# Reading a Mixed Patch: An Antibody Fv Against a DUF7572 Domain

Let's start with the chemical problem. The target is a DUF7572 domain-containing protein from Caudoviricetes, the tailed bacteriophages, and the sequence may be one domain of it. The site is a mixed patch. Its strands offer Val47, Val48, Ala49, Tyr57 and Phe59, mostly greasy, with Glu55 among them. Its loops offer the aromatics Phe24, Phe50 and Trp70, but also Arg25, Asp20, Asp22 and Glu72. So a binder has to bury oil while answering charge, often within a few residues.

The structures here are computed, and so are the verdicts on binding; nothing has been measured.

The binder is an antibody Fv. H: marks its heavy chain, L: its light chain, and a residue without a prefix belongs to the target. Numbers run sequentially along each chain.

Target sequence: MTIDIAPQARTKIATLVKRDLDGFRGEAHLYHVTDGVHEGYVVVSGVVAFDTGPETYIFPADEHGNVVSWGELAGSFKGDIDHERALRDAGFTISLGELRAA

Starting design: VH: EVQLVESGAEVKKPGASVKVSCKASGYTFTRYLIHWVRQAPGQRLEWMGWIYPVDGTAKYSQKFQDRVTITRDTSASTAYMELSSLRSEDTAIYYCAREQEPGGGFSFLVIRFVMDYWGQGTLVTVSS VL: QSALTQPASVSGSPGQSITISCTGTSSDVENLGDVSWFQQHPGKAPKLMLYDDSKRPSGVSSRFSGSKSGNTASLTISGLQAEDEADYYCSSEERKTYLVFGGGTKLTVL

Backbone model:
Amino acid sequence: MTIDIAPQARTKIATLVKRDLDGFRGEAHLYHVTDGVHEGYVVVSGVVAFDTGPETYIFPADEHGNVVSWGELAGSFKGDIDHERALRDAGFTISLGELRAA
Amino acid sequence: EVQLVESGAEVKKPGASVKVSCKASGYTFTRYLIHWVRQAPGQRLEWMGWIYPVDGTAKYSQKFQDRVTITRDTSASTAYMELSSLRSEDTAIYYCAREQEPGGGFSFLVIRFVMDYWGQGTLVTVSS
Amino acid sequence: QSALTQPASVSGSPGQSITISCTGTSSDVENLGDVSWFQQHPGKAPKLMLYDDSKRPSGVSSRFSGSKSGNTASLTISGLQAEDEADYYCSSEERKTYLVFGGGTKLTVL
């Protein structure tokens, strides 16, 4: 059996901080994000737009859930509301704090 | 022309519930948030909550959270506010109000609490 | 819940200018959020006069102006007219979570 050793890519981890932030239409969640060297926060917003239907967006945020730039990040998509899919499409592994012990 | 027309005045006994309607016309109902605000006689205005009519998401003031339910019927362009377990201090005029036109780009995602058009008000009197 | 303090009443003569203040009751560490001002005539619904501290909606006279500095917002009405006699309420949004109204100011035009 051969063990494949490849150069370690940085692991991008998103950890849920707060669900259903106040002040947004639809559901917006705050995640702490890190690549092991840098860290920050993002808001992942799921909304049903009145004309275009369901959409999911990732925005850079501060630790309190305030969006700091309305430039959407990679992983944002239209056609559905799926907060975790947006993060996975952005390359994050989602940390499930409630499931840590398992 | 934008109009919000509320249901007629109500007289209720303590412990009952009341449901006030707010029928919108002259604009795309689902595009705008609806707020509910009350005013007891001689008192300040009190914000109660809002609803996003597209998906029915509602948020409530902490004071009213346990007794208020805000809903809508998009086919009727109508929002509703129901207040349960009424007390005499719930005697007030209940207003619906539309949130102002959302800004361009993604700014529409954020609640602004700017209420540009108001219903005429519904007097709810709670007495034994 | 936090309150906004307004004077109970103000008065002025036709043609004068008056200012109504709106002050948060919290310490220096809390500033007002975005402020709106509402005019309410007896038996009528409130009418939005100013939003985002100083912006006027379409159809509101330029005699109405607003400002905010720190924990105090102000509504100024110039060239007072009889129809300006009404109750005036300020409001402040708090962290986009809820809205607080002031106690109201009765403006009398003498």
């Amino acid at each position: 059996m051969t063990i494949d050793i490849a150069p370690q890519a940085r692991t991008k981890i998103a950890t849920l901080v707060k669900r259903d932030l106040d002040g947004f239409r639809g559901e917006a969640h705050l995640y702490h994000v890190t690549d092991g060297v840098h860290e920050g926060y993002v808001v992942v917003s799921g909304v049903v737009a009145f004309d275009t239907g369901p959409e999911t967006y990732i925005f850079p945020a501060d630790e309190h859930g305030n969006v700091v730039s309305w430039g959407e990040l990679a992983g944002s998509f239209k056609g559905d509301i799926d907060h975790e899919r947006a993060l996975r499409d952005a390359g994050f592994t989602i940390s499930l704090g409630e499931l840590r012990a398992a | 022309e934008v109009q919000l027309v509320e249901s007629g005045a109500e007289v209720k006994k303590p412990g009952a519930s009341v449901k006030v309607s707010c029928k919108a016309s002259g604009y795309t109902f689902t595009r705008y948030l609806i707020h509910w605000v009350r005013q007891a006689p001689g008192q300040r205005l009190e914000w109660m909550g809002w609803i996003y009519p597209v998906d029915g998401t509602a948020k409530y003031s902490q004071k009213f959270q346990d007794r208020v339910t805000i809903t809508r019927d998009t086919s009727a362009s109508t929002a509703y506010m129901e207040l349960s377990s009424l007390r005499s201090e719930d005697t007030a005029i209940y207003y619906c109000a539309r949130e102002q036109e959302p800004g361009g780009g993604f700014s529409f995602l954020v609640i602004r609490f700017v209420m540009d058009y108001w219903g005429q008000g519904t007097l709810v009197t709670v007495s034994s | 819940q936090s309150a906004l303090t307004q004077p109970a009443s103000v008065s002025g003569s036709p043609g004068q200018s008056i200012t109504i203040s709106c002050t948060g009751t919290s310490s220096d560490v809390e500033n007002l959020g975005d402020v709106s001002w509402f005019q309410q005539h007896p038996g009528k619904a409130p009418k939005l006069m100013l939003y985002d501290d100083s912006k006027r909606p379409s159809g509101v006279s330029s005699r109405f102006s607003g400002s905010k500095s720190g924990n105090t917002a102000s509504l100024t009405i110039s060239g007072l007219q009889a129809e300006d006699e009404a109750d005036y309420y300020c409001s402040s949004e708090e962290r986009k979570t809820y809205l607080v109204f002031g106690g109201g100011t009765k403006l009398t035009v003498l």

In the starting model, the third heavy-chain loop does much of the work. H:Phe106 lies against Tyr57, Phe59, Trp70 and Glu72, while H:Leu109 and H:Ile111 pair backbone to backbone with Arg25 and Gly23. The first two heavy-chain loops cover Arg25, Val48 and Phe50. This is our first baseline. Each candidate changes one or two residues of the current baseline, so try guessing before you read on.

## H:Pro102Glu with L:Thr97Tyr

The first candidate pairs two swaps. H:Pro102, in the third heavy loop, only grazes Arg25. L:Thr97, in the third light loop, rests against Asp22.

By the model, this candidate is about as likely to bind as the baseline, which stays as it is. H:Glu102 finds no lasting partner, and L:Tyr97 still rests against Asp22. Elsewhere, H:Phe108 now packs against Arg25 and L:Lys96 hydrogen-bonds to Asn66. Perhaps a bigger ring gains little beside a small, charged aspartate.

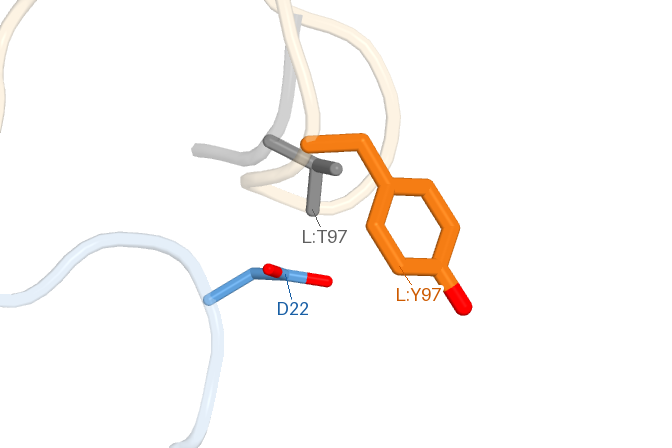
*Close-up of L:Thr97Tyr beside target Asp22, with the old side chain in gray, the new one in orange and the target residue in blue. In every panel, a dashed line is a polar contact in that particular model; only those that persist from model to model count as bonds in the text.*

## H:Val54Leu with H:Ile111Phe

Now two greasy residues become larger ones. H:Val54, in the second heavy loop, packs on Val48 and Phe50. H:Ile111 packs on Gly23, Phe24 and Arg25, and its backbone pairs with that of Gly23.

The candidate is much less likely to bind, by the model, and the baseline stands. The prediction gives no trustworthy placement, so there are no new contacts to read. Added bulk is a plausible culprit, but the pair can't tell us which swap matters.

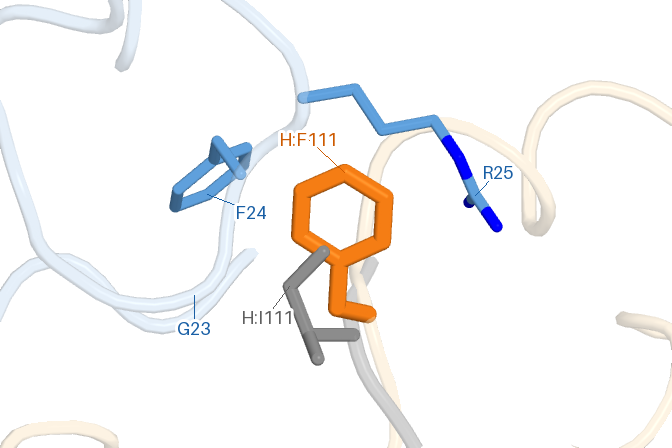
*Close-up of H:Ile111Phe with target Gly23, Phe24 and Arg25.*

## H:Arg31Thr with H:Tyr52Phe

Here we move to the first two heavy loops. H:Arg31 packs on Phe50, and its backbone hydrogen-bonds to Arg25. H:Tyr52 packs on Arg25, while its side chain hydrogen-bonds to the backbone of Val48.

This is a far poorer predicted binder, and neither swap is kept. Again the model settles on no reliable arrangement. One likely factor is that phenylalanine lacks the hydroxyl tyrosine uses at Val48, though the threonine may matter as much.

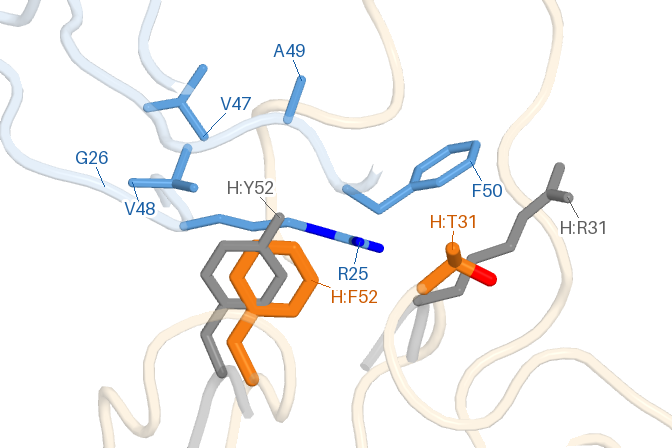
*Close-up of H:Tyr52Phe and H:Arg31Thr, with target Arg25, Val48 and Phe50 among the residues drawn.*

## H:Ser107Arg with H:Leu109Ile

Back to the third heavy loop. H:Ser107 has no lasting contact. H:Leu109 packs on Val47, Phe59 and Trp70, and its backbone pairs with that of Arg25.

The model rates this candidate more likely to bind, so both swaps carry forward into a new baseline. H:Arg107 now packs on Trp70. H:Ile109 keeps its backbone pairing and packs on Phe24, Val47, Tyr57 and Phe59. Beyond the swaps, H:Phe108 reaches Ala49 and L:Thr97 gains a hydrogen bond to Asp22. A long arginine can cover a tryptophan where serine is too short, which may help, but the two swaps share the credit.

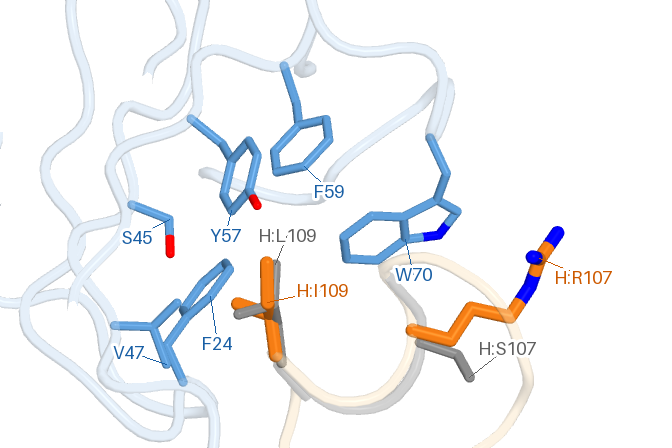
*Close-up of H:Leu109Ile and H:Ser107Arg, with target Phe24, Val47, Tyr57, Phe59 and Trp70 among the residues drawn.*

## H:Arg31Tyr

This one is a single swap, so the verdict belongs to it alone. H:Arg31 still packs on Phe50 and offers its backbone to Arg25.

With tyrosine there, the candidate is much less likely to bind, by the model, and the baseline keeps its arginine. No dependable placement comes back. You might expect an aromatic ring to suit Phe50, and the old contacts don't explain why it fails to here.

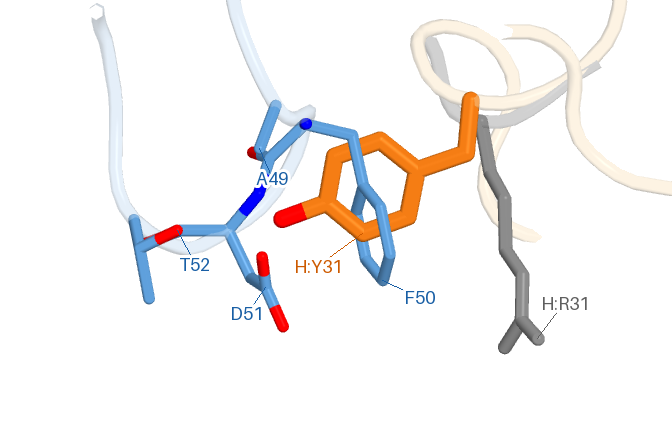
*Close-up of H:Arg31Tyr, with the variant laid onto the earlier design's pose and target Ala49, Phe50, Asp51 and Thr52 drawn.*

## H:Tyr52Arg with H:Thr57Ala

Both residues sit in the second heavy loop. H:Tyr52 packs on Arg25 and hydrogen-bonds to the backbone of Val48; H:Thr57 just brushes Arg25.

The result is a far poorer predicted binder, so the baseline is unchanged. The new side chains can't be placed with any trust. Putting an arginine next to Arg25 sets like charges against each other, which probably hurts, although the alanine came along too.

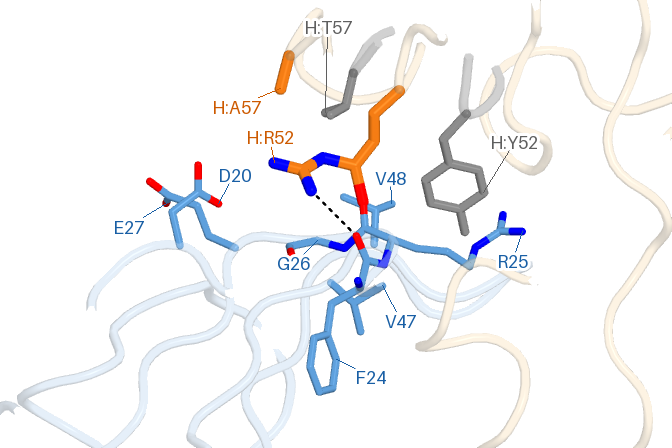
*Close-up of H:Tyr52Arg and H:Thr57Ala, with target Asp20, Arg25 and Val48 among the residues drawn.*

## H:Asp55Glu with H:Pro102Ile

H:Asp55, in the second heavy loop, packs on Val48. H:Pro102 makes only a glancing contact with Arg25.

On paper these look mild, yet the model makes the candidate much less likely to bind. Neither swap is adopted. No usable pose emerges, and the old contacts don't account for so large a drop. Glutamate keeps the charge and adds length, but we can't say whether that length, or the isoleucine, is to blame.

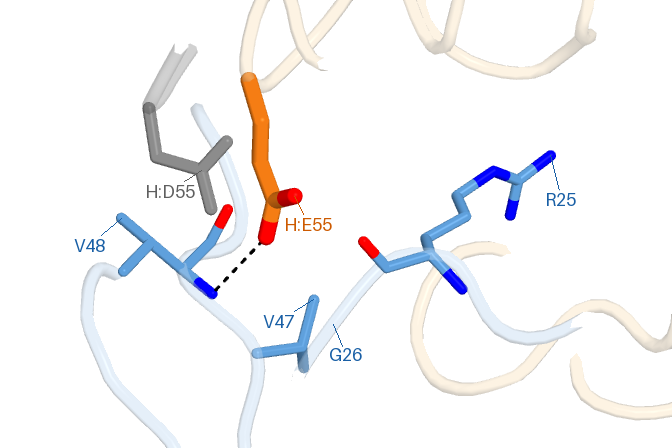
*Close-up of H:Asp55Glu with target Arg25, Gly26, Val47 and Val48.*

## H:Val54Glu with L:Thr97Phe

One swap on each chain. In the current baseline H:Val54 packs on Val48, while L:Thr97 both packs on Asp22 and hydrogen-bonds to it.

By the model this is a far poorer binder, and the baseline holds. Once more there is no credible interface to inspect. The likely trouble is mismatched polarity: a charge arrives beside greasy Val48, and a greasy ring beside charged Asp22. The pair doesn't separate the two effects.

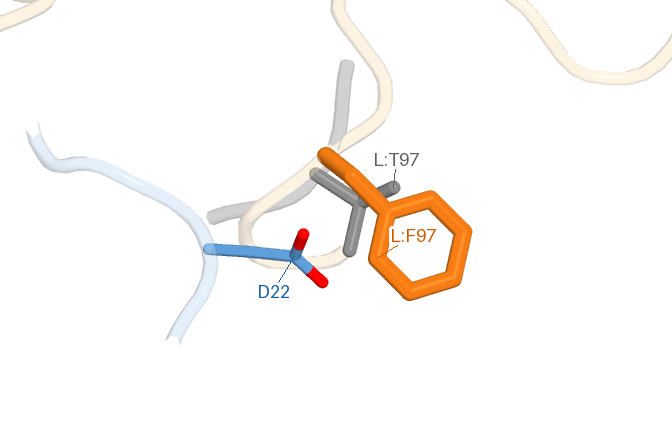
*Close-up of L:Thr97Phe, with the variant laid onto the earlier design's pose and target Asp22 drawn.*

## H:Phe106Trp with H:Arg107Lys

Next, two neighbors in the third heavy loop. H:Phe106 packs on Tyr57, Phe59, Trp70 and Glu72. H:Arg107 packs on Trp70.

The candidate is less likely to bind, by the model, a plain step down rather than a collapse, and the baseline stays put. H:Trp106 touches the same four residues and H:Lys107 still packs on Trp70. The one listed loss is H:Asp55's contact with Val48. That hardly explains the drop; tryptophan's extra size may fit less comfortably, but that is only a guess.

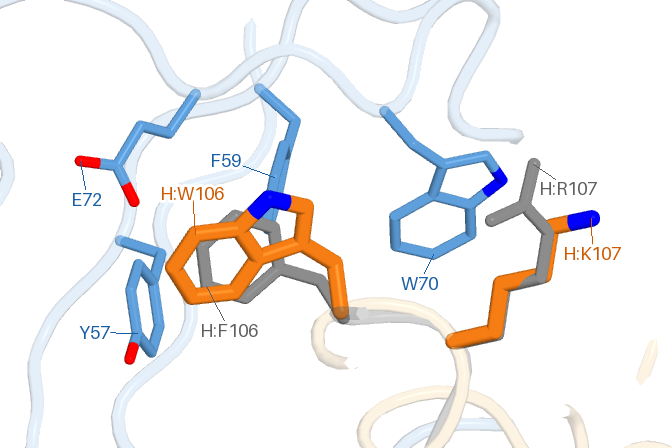
*Close-up of H:Phe106Trp and H:Arg107Lys with target Tyr57, Phe59, Trp70 and Glu72.*

## H:Phe106Tyr with H:Ile111Val

The same aromatic position returns with a different partner. H:Phe106 covers Tyr57, Phe59, Trp70 and Glu72. H:Ile111 packs on Gly23, Phe24 and Arg25, with its backbone paired to Gly23.

This is a better predicted binder, and both swaps enter the baseline. H:Tyr106 keeps all four neighbors and adds a hydrogen bond to Glu72. H:Val111 keeps the backbone pairing and its packing on Gly23 and Phe24, but lets go of Arg25. Tyrosine's hydroxyl offers polar Glu72 something phenylalanine can't, a likely gain, though the valine came with it.

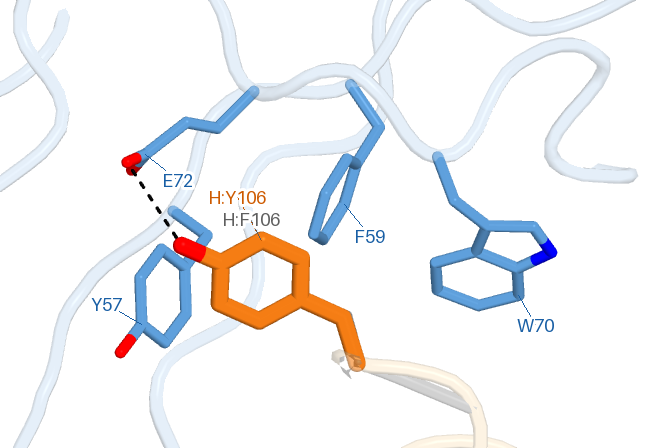
*Close-up of H:Phe106Tyr with target Tyr57, Phe59, Trp70 and Glu72.*

## H:Arg31Ser with H:Ile109Gly

Two contact residues shrink at once. H:Arg31 packs on Phe50 and hydrogen-bonds through its backbone to Arg25. H:Ile109 packs on Phe24, Val47, Tyr57 and Phe59, and pairs its backbone with Arg25's.

The model now sees binding as much less likely, and the baseline does not move. The pose can't be relied on, so there are no replacement contacts. Glycine has no side chain to fill that greasy pocket, a probable cost, but serine's share remains unknown.

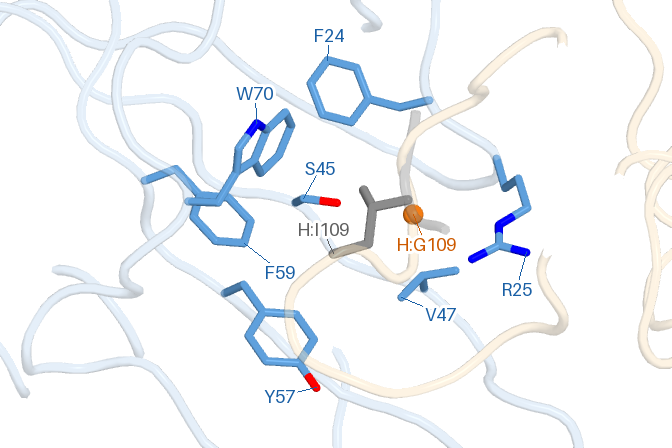
*Close-up of H:Ile109Gly, with target Phe24, Val47, Tyr57 and Phe59 among the residues drawn.*

## H:Arg31Tyr, on the updated baseline

We have met this swap before, but the surroundings have changed. H:Arg31 makes the same contacts as ever: packing on Phe50, and a backbone hydrogen bond to Arg25.

It is again a far poorer predicted binder, and arginine stays. This time we can see something. The binder shifts on the target, and H:Tyr31 finds no lasting partner. H:Arg107 loses Trp70, H:Phe108 loses its packing on Arg25, and L:Thr97 loses its hydrogen bond to Asp22. Tyrosine is uncharged and shaped quite differently from arginine, which may be why it doesn't settle, but the contacts show the damage better than the cause.

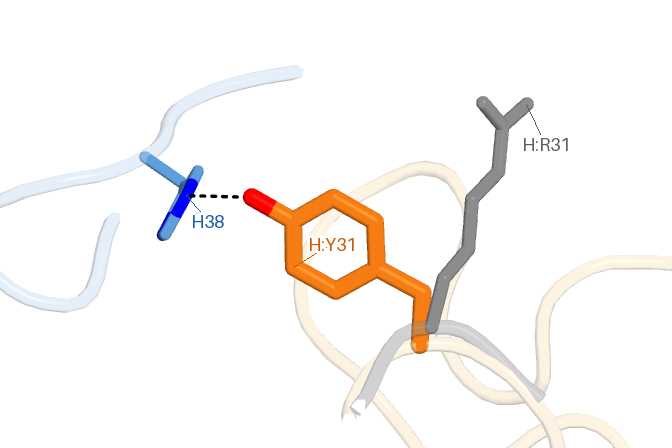
*Close-up of H:Arg31Tyr, with the old binder laid onto the new pose and target His38 drawn.*

## H:Phe108Trp

Another single swap, in the middle of the third heavy loop. H:Phe108 packs on Arg25, Val47 and Ala49, and its backbone hydrogen-bonds to Arg25.

With tryptophan the candidate is more likely to bind, by the model, and the swap joins the baseline. H:Trp108 keeps every one of those contacts; the only listed loss is H:Val111's packing on Phe24. The contact list doesn't show a gain, so the reason is an inference: a larger aromatic surface can cover more of the same neighbors.

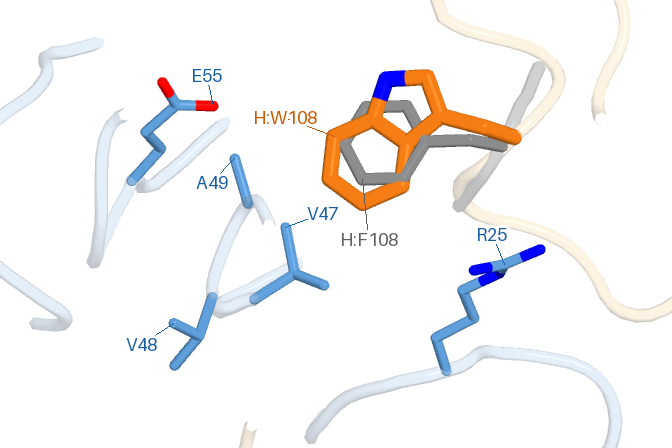
*Close-up of H:Phe108Trp, with target Arg25, Val47 and Ala49 among the residues drawn.*

## H:Gln100Glu with H:Tyr106Asp

H:Gln100 has no lasting contact. H:Tyr106 packs on Tyr57, Phe59, Trp70 and Glu72, and hydrogen-bonds to Glu72.

This candidate is much less likely to bind, by the model, and the baseline is kept. Its predicted pose is too uncertain to interpret. Aspartate gives up the ring and brings a negative charge toward Glu72, also negative, so repulsion is a fair suspicion. The glutamate at 100 can't be ruled out as a contributor.

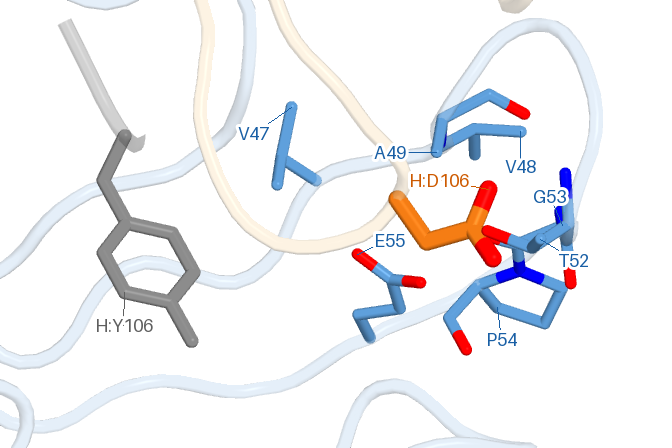
*Close-up of H:Tyr106Asp, with the variant laid onto the earlier design's pose and target Val47, Val48, Ala49 and Glu55 among the residues drawn.*

## H:Arg31Asn with H:Tyr52Phe

Back to a familiar pair of positions. H:Arg31 packs on Phe50 and offers its backbone to Arg25. H:Tyr52 packs on Arg25 and bonds through its side chain to Val48's backbone.

Compared with the baseline, this is a far poorer predicted binder, and nothing is carried forward. H:Asn31 still packs on Phe50 but loses its backbone bond. H:Phe52 still packs on Arg25 but, without a hydroxyl, loses Val48. H:Trp108 also drops its packing on Arg25. There are gains, with H:Thr30 on Phe50 and a salt bridge from H:Glu99 to Arg25, yet they don't rescue the prediction. The missing hydroxyl is a likely part of the cost.

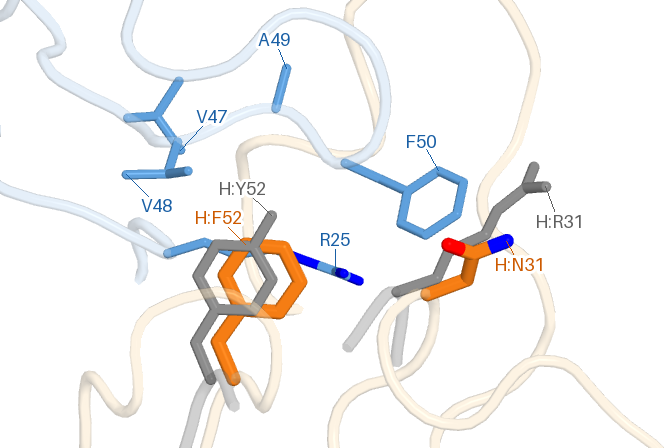
*Close-up of H:Tyr52Phe and H:Arg31Asn with target Arg25, Val47, Val48, Ala49 and Phe50.*

## H:Tyr52Ile with H:Thr57Tyr

In this candidate the second heavy loop loses one tyrosine and gains another. H:Tyr52 packs on Arg25 and hydrogen-bonds to Val48's backbone; H:Thr57 barely meets Arg25.

By the model, binding becomes much less likely, and the baseline stands. H:Ile52 still packs on Arg25 but has no polar group for Val48. H:Tyr57 picks up a hydrogen bond to Asp20 and packs on Arg25 and Gly26, while H:Arg31 loses its backbone bond to Arg25. New contacts at 57 evidently don't make up for what is lost, and the missing hydroxyl at 52 is again a reasonable suspect.

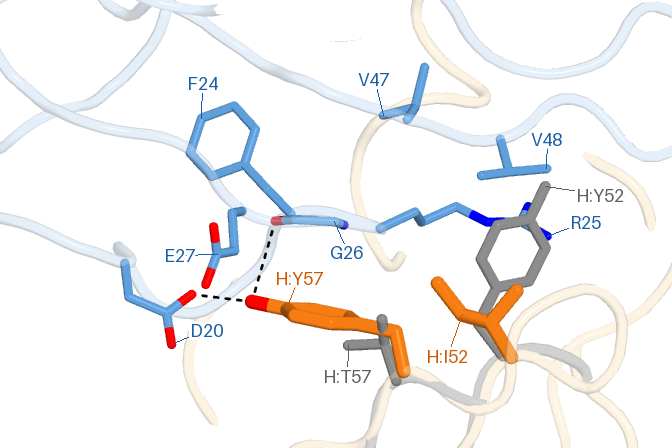
*Close-up of H:Thr57Tyr and H:Tyr52Ile, with target Asp20, Arg25, Gly26 and Val48 among the residues drawn.*

## H:Trp108Glu with H:Val110Phe

The last candidate returns to the third heavy loop. H:Trp108 packs on Arg25, Val47 and Ala49, with its backbone bonded to Arg25. H:Val110 packs on Phe24 and Trp70.

It is a far poorer predicted binder, and both swaps are dropped. The model offers no firm pose. Glutamate might seem a match for Arg25, but it would also put a charge against greasy Val47 and Ala49, a probable penalty. The phenylalanine at 110 may add its own.

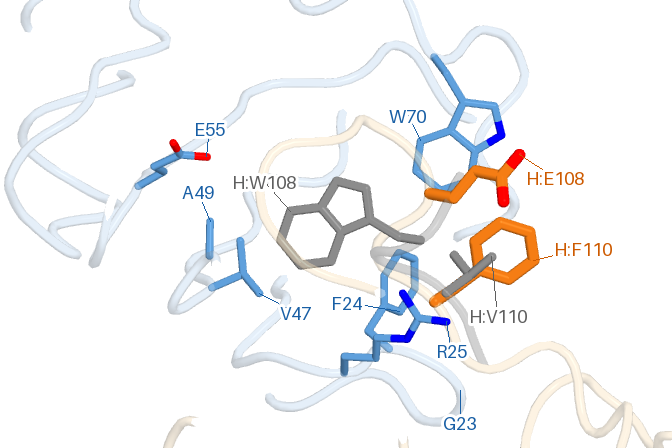
*Close-up of H:Trp108Glu and H:Val110Phe, with target Phe24, Arg25, Val47, Ala49 and Trp70 among the residues drawn.*

## Where the baseline ends up

The overall best is therefore the baseline that took in H:Phe108Trp. It carries H:Phe106Tyr, H:Ser107Arg, H:Phe108Trp, H:Leu109Ile and H:Ile111Val, all in the third heavy loop. By the model, it is far more likely to bind than the starting design.

Final design: VH: EVQLVESGAEVKKPGASVKVSCKASGYTFTRYLIHWVRQAPGQRLEWMGWIYPVDGTAKYSQKFQDRVTITRDTSASTAYMELSSLRSEDTAIYYCAREQEPGGGYRWIVVRFVMDYWGQGTLVTVSS VL: QSALTQPASVSGSPGQSITISCTGTSSDVENLGDVSWFQQHPGKAPKLMLYDDSKRPSGVSSRFSGSKSGNTASLTISGLQAEDEADYYCSSEERKTYLVFGGGTKLTVL

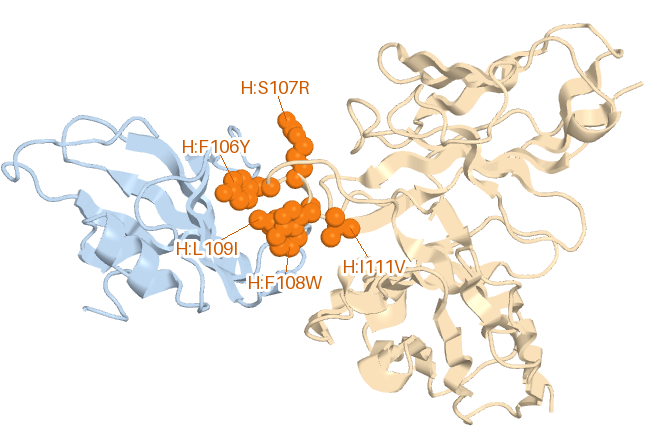
*The whole final complex, with the target in pale blue, the binder in pale orange and the side chains that differ from the start shown as orange spheres.*

## What this target wants from a binder

The predictions favor a third heavy loop that is greasy but not uniformly so. At H:106 they favor tyrosine, an aromatic for Tyr57, Phe59 and Trp70 with a hydroxyl for Glu72; tryptophan and aspartate both came out poorer, each in company. At H:108 they favor a large aromatic over Arg25, Val47 and Ala49, and tryptophan's edge over phenylalanine is the one gain a single swap isolates. H:109 suits a branched aliphatic, with isoleucine the best seen. At H:110 and H:111, valine serves well, and phenylalanine is best avoided, though it was never tried alone. Arginine at H:107 looks useful against Trp70, again from paired evidence.

In the first two heavy loops, the advice is mostly to leave things alone. Keep arginine at H:31: tyrosine fails there on its own, twice, and threonine, serine and asparagine fail in pairs. Keep tyrosine at H:52, where a ring for Arg25 and a hydroxyl for Val48's backbone come together; phenylalanine, arginine and isoleucine all fall short, always alongside another swap. Valine at H:54 and aspartate at H:55 also look worth keeping, with less certainty.

On the light chain, a small polar threonine at L:97 suits Asp22. Tyrosine was tolerated in its pair, while phenylalanine belonged to a failing one. Above all, the predictions warn against setting like charges together near Arg25 or Glu72, and against putting a charge on the greasy strand residues.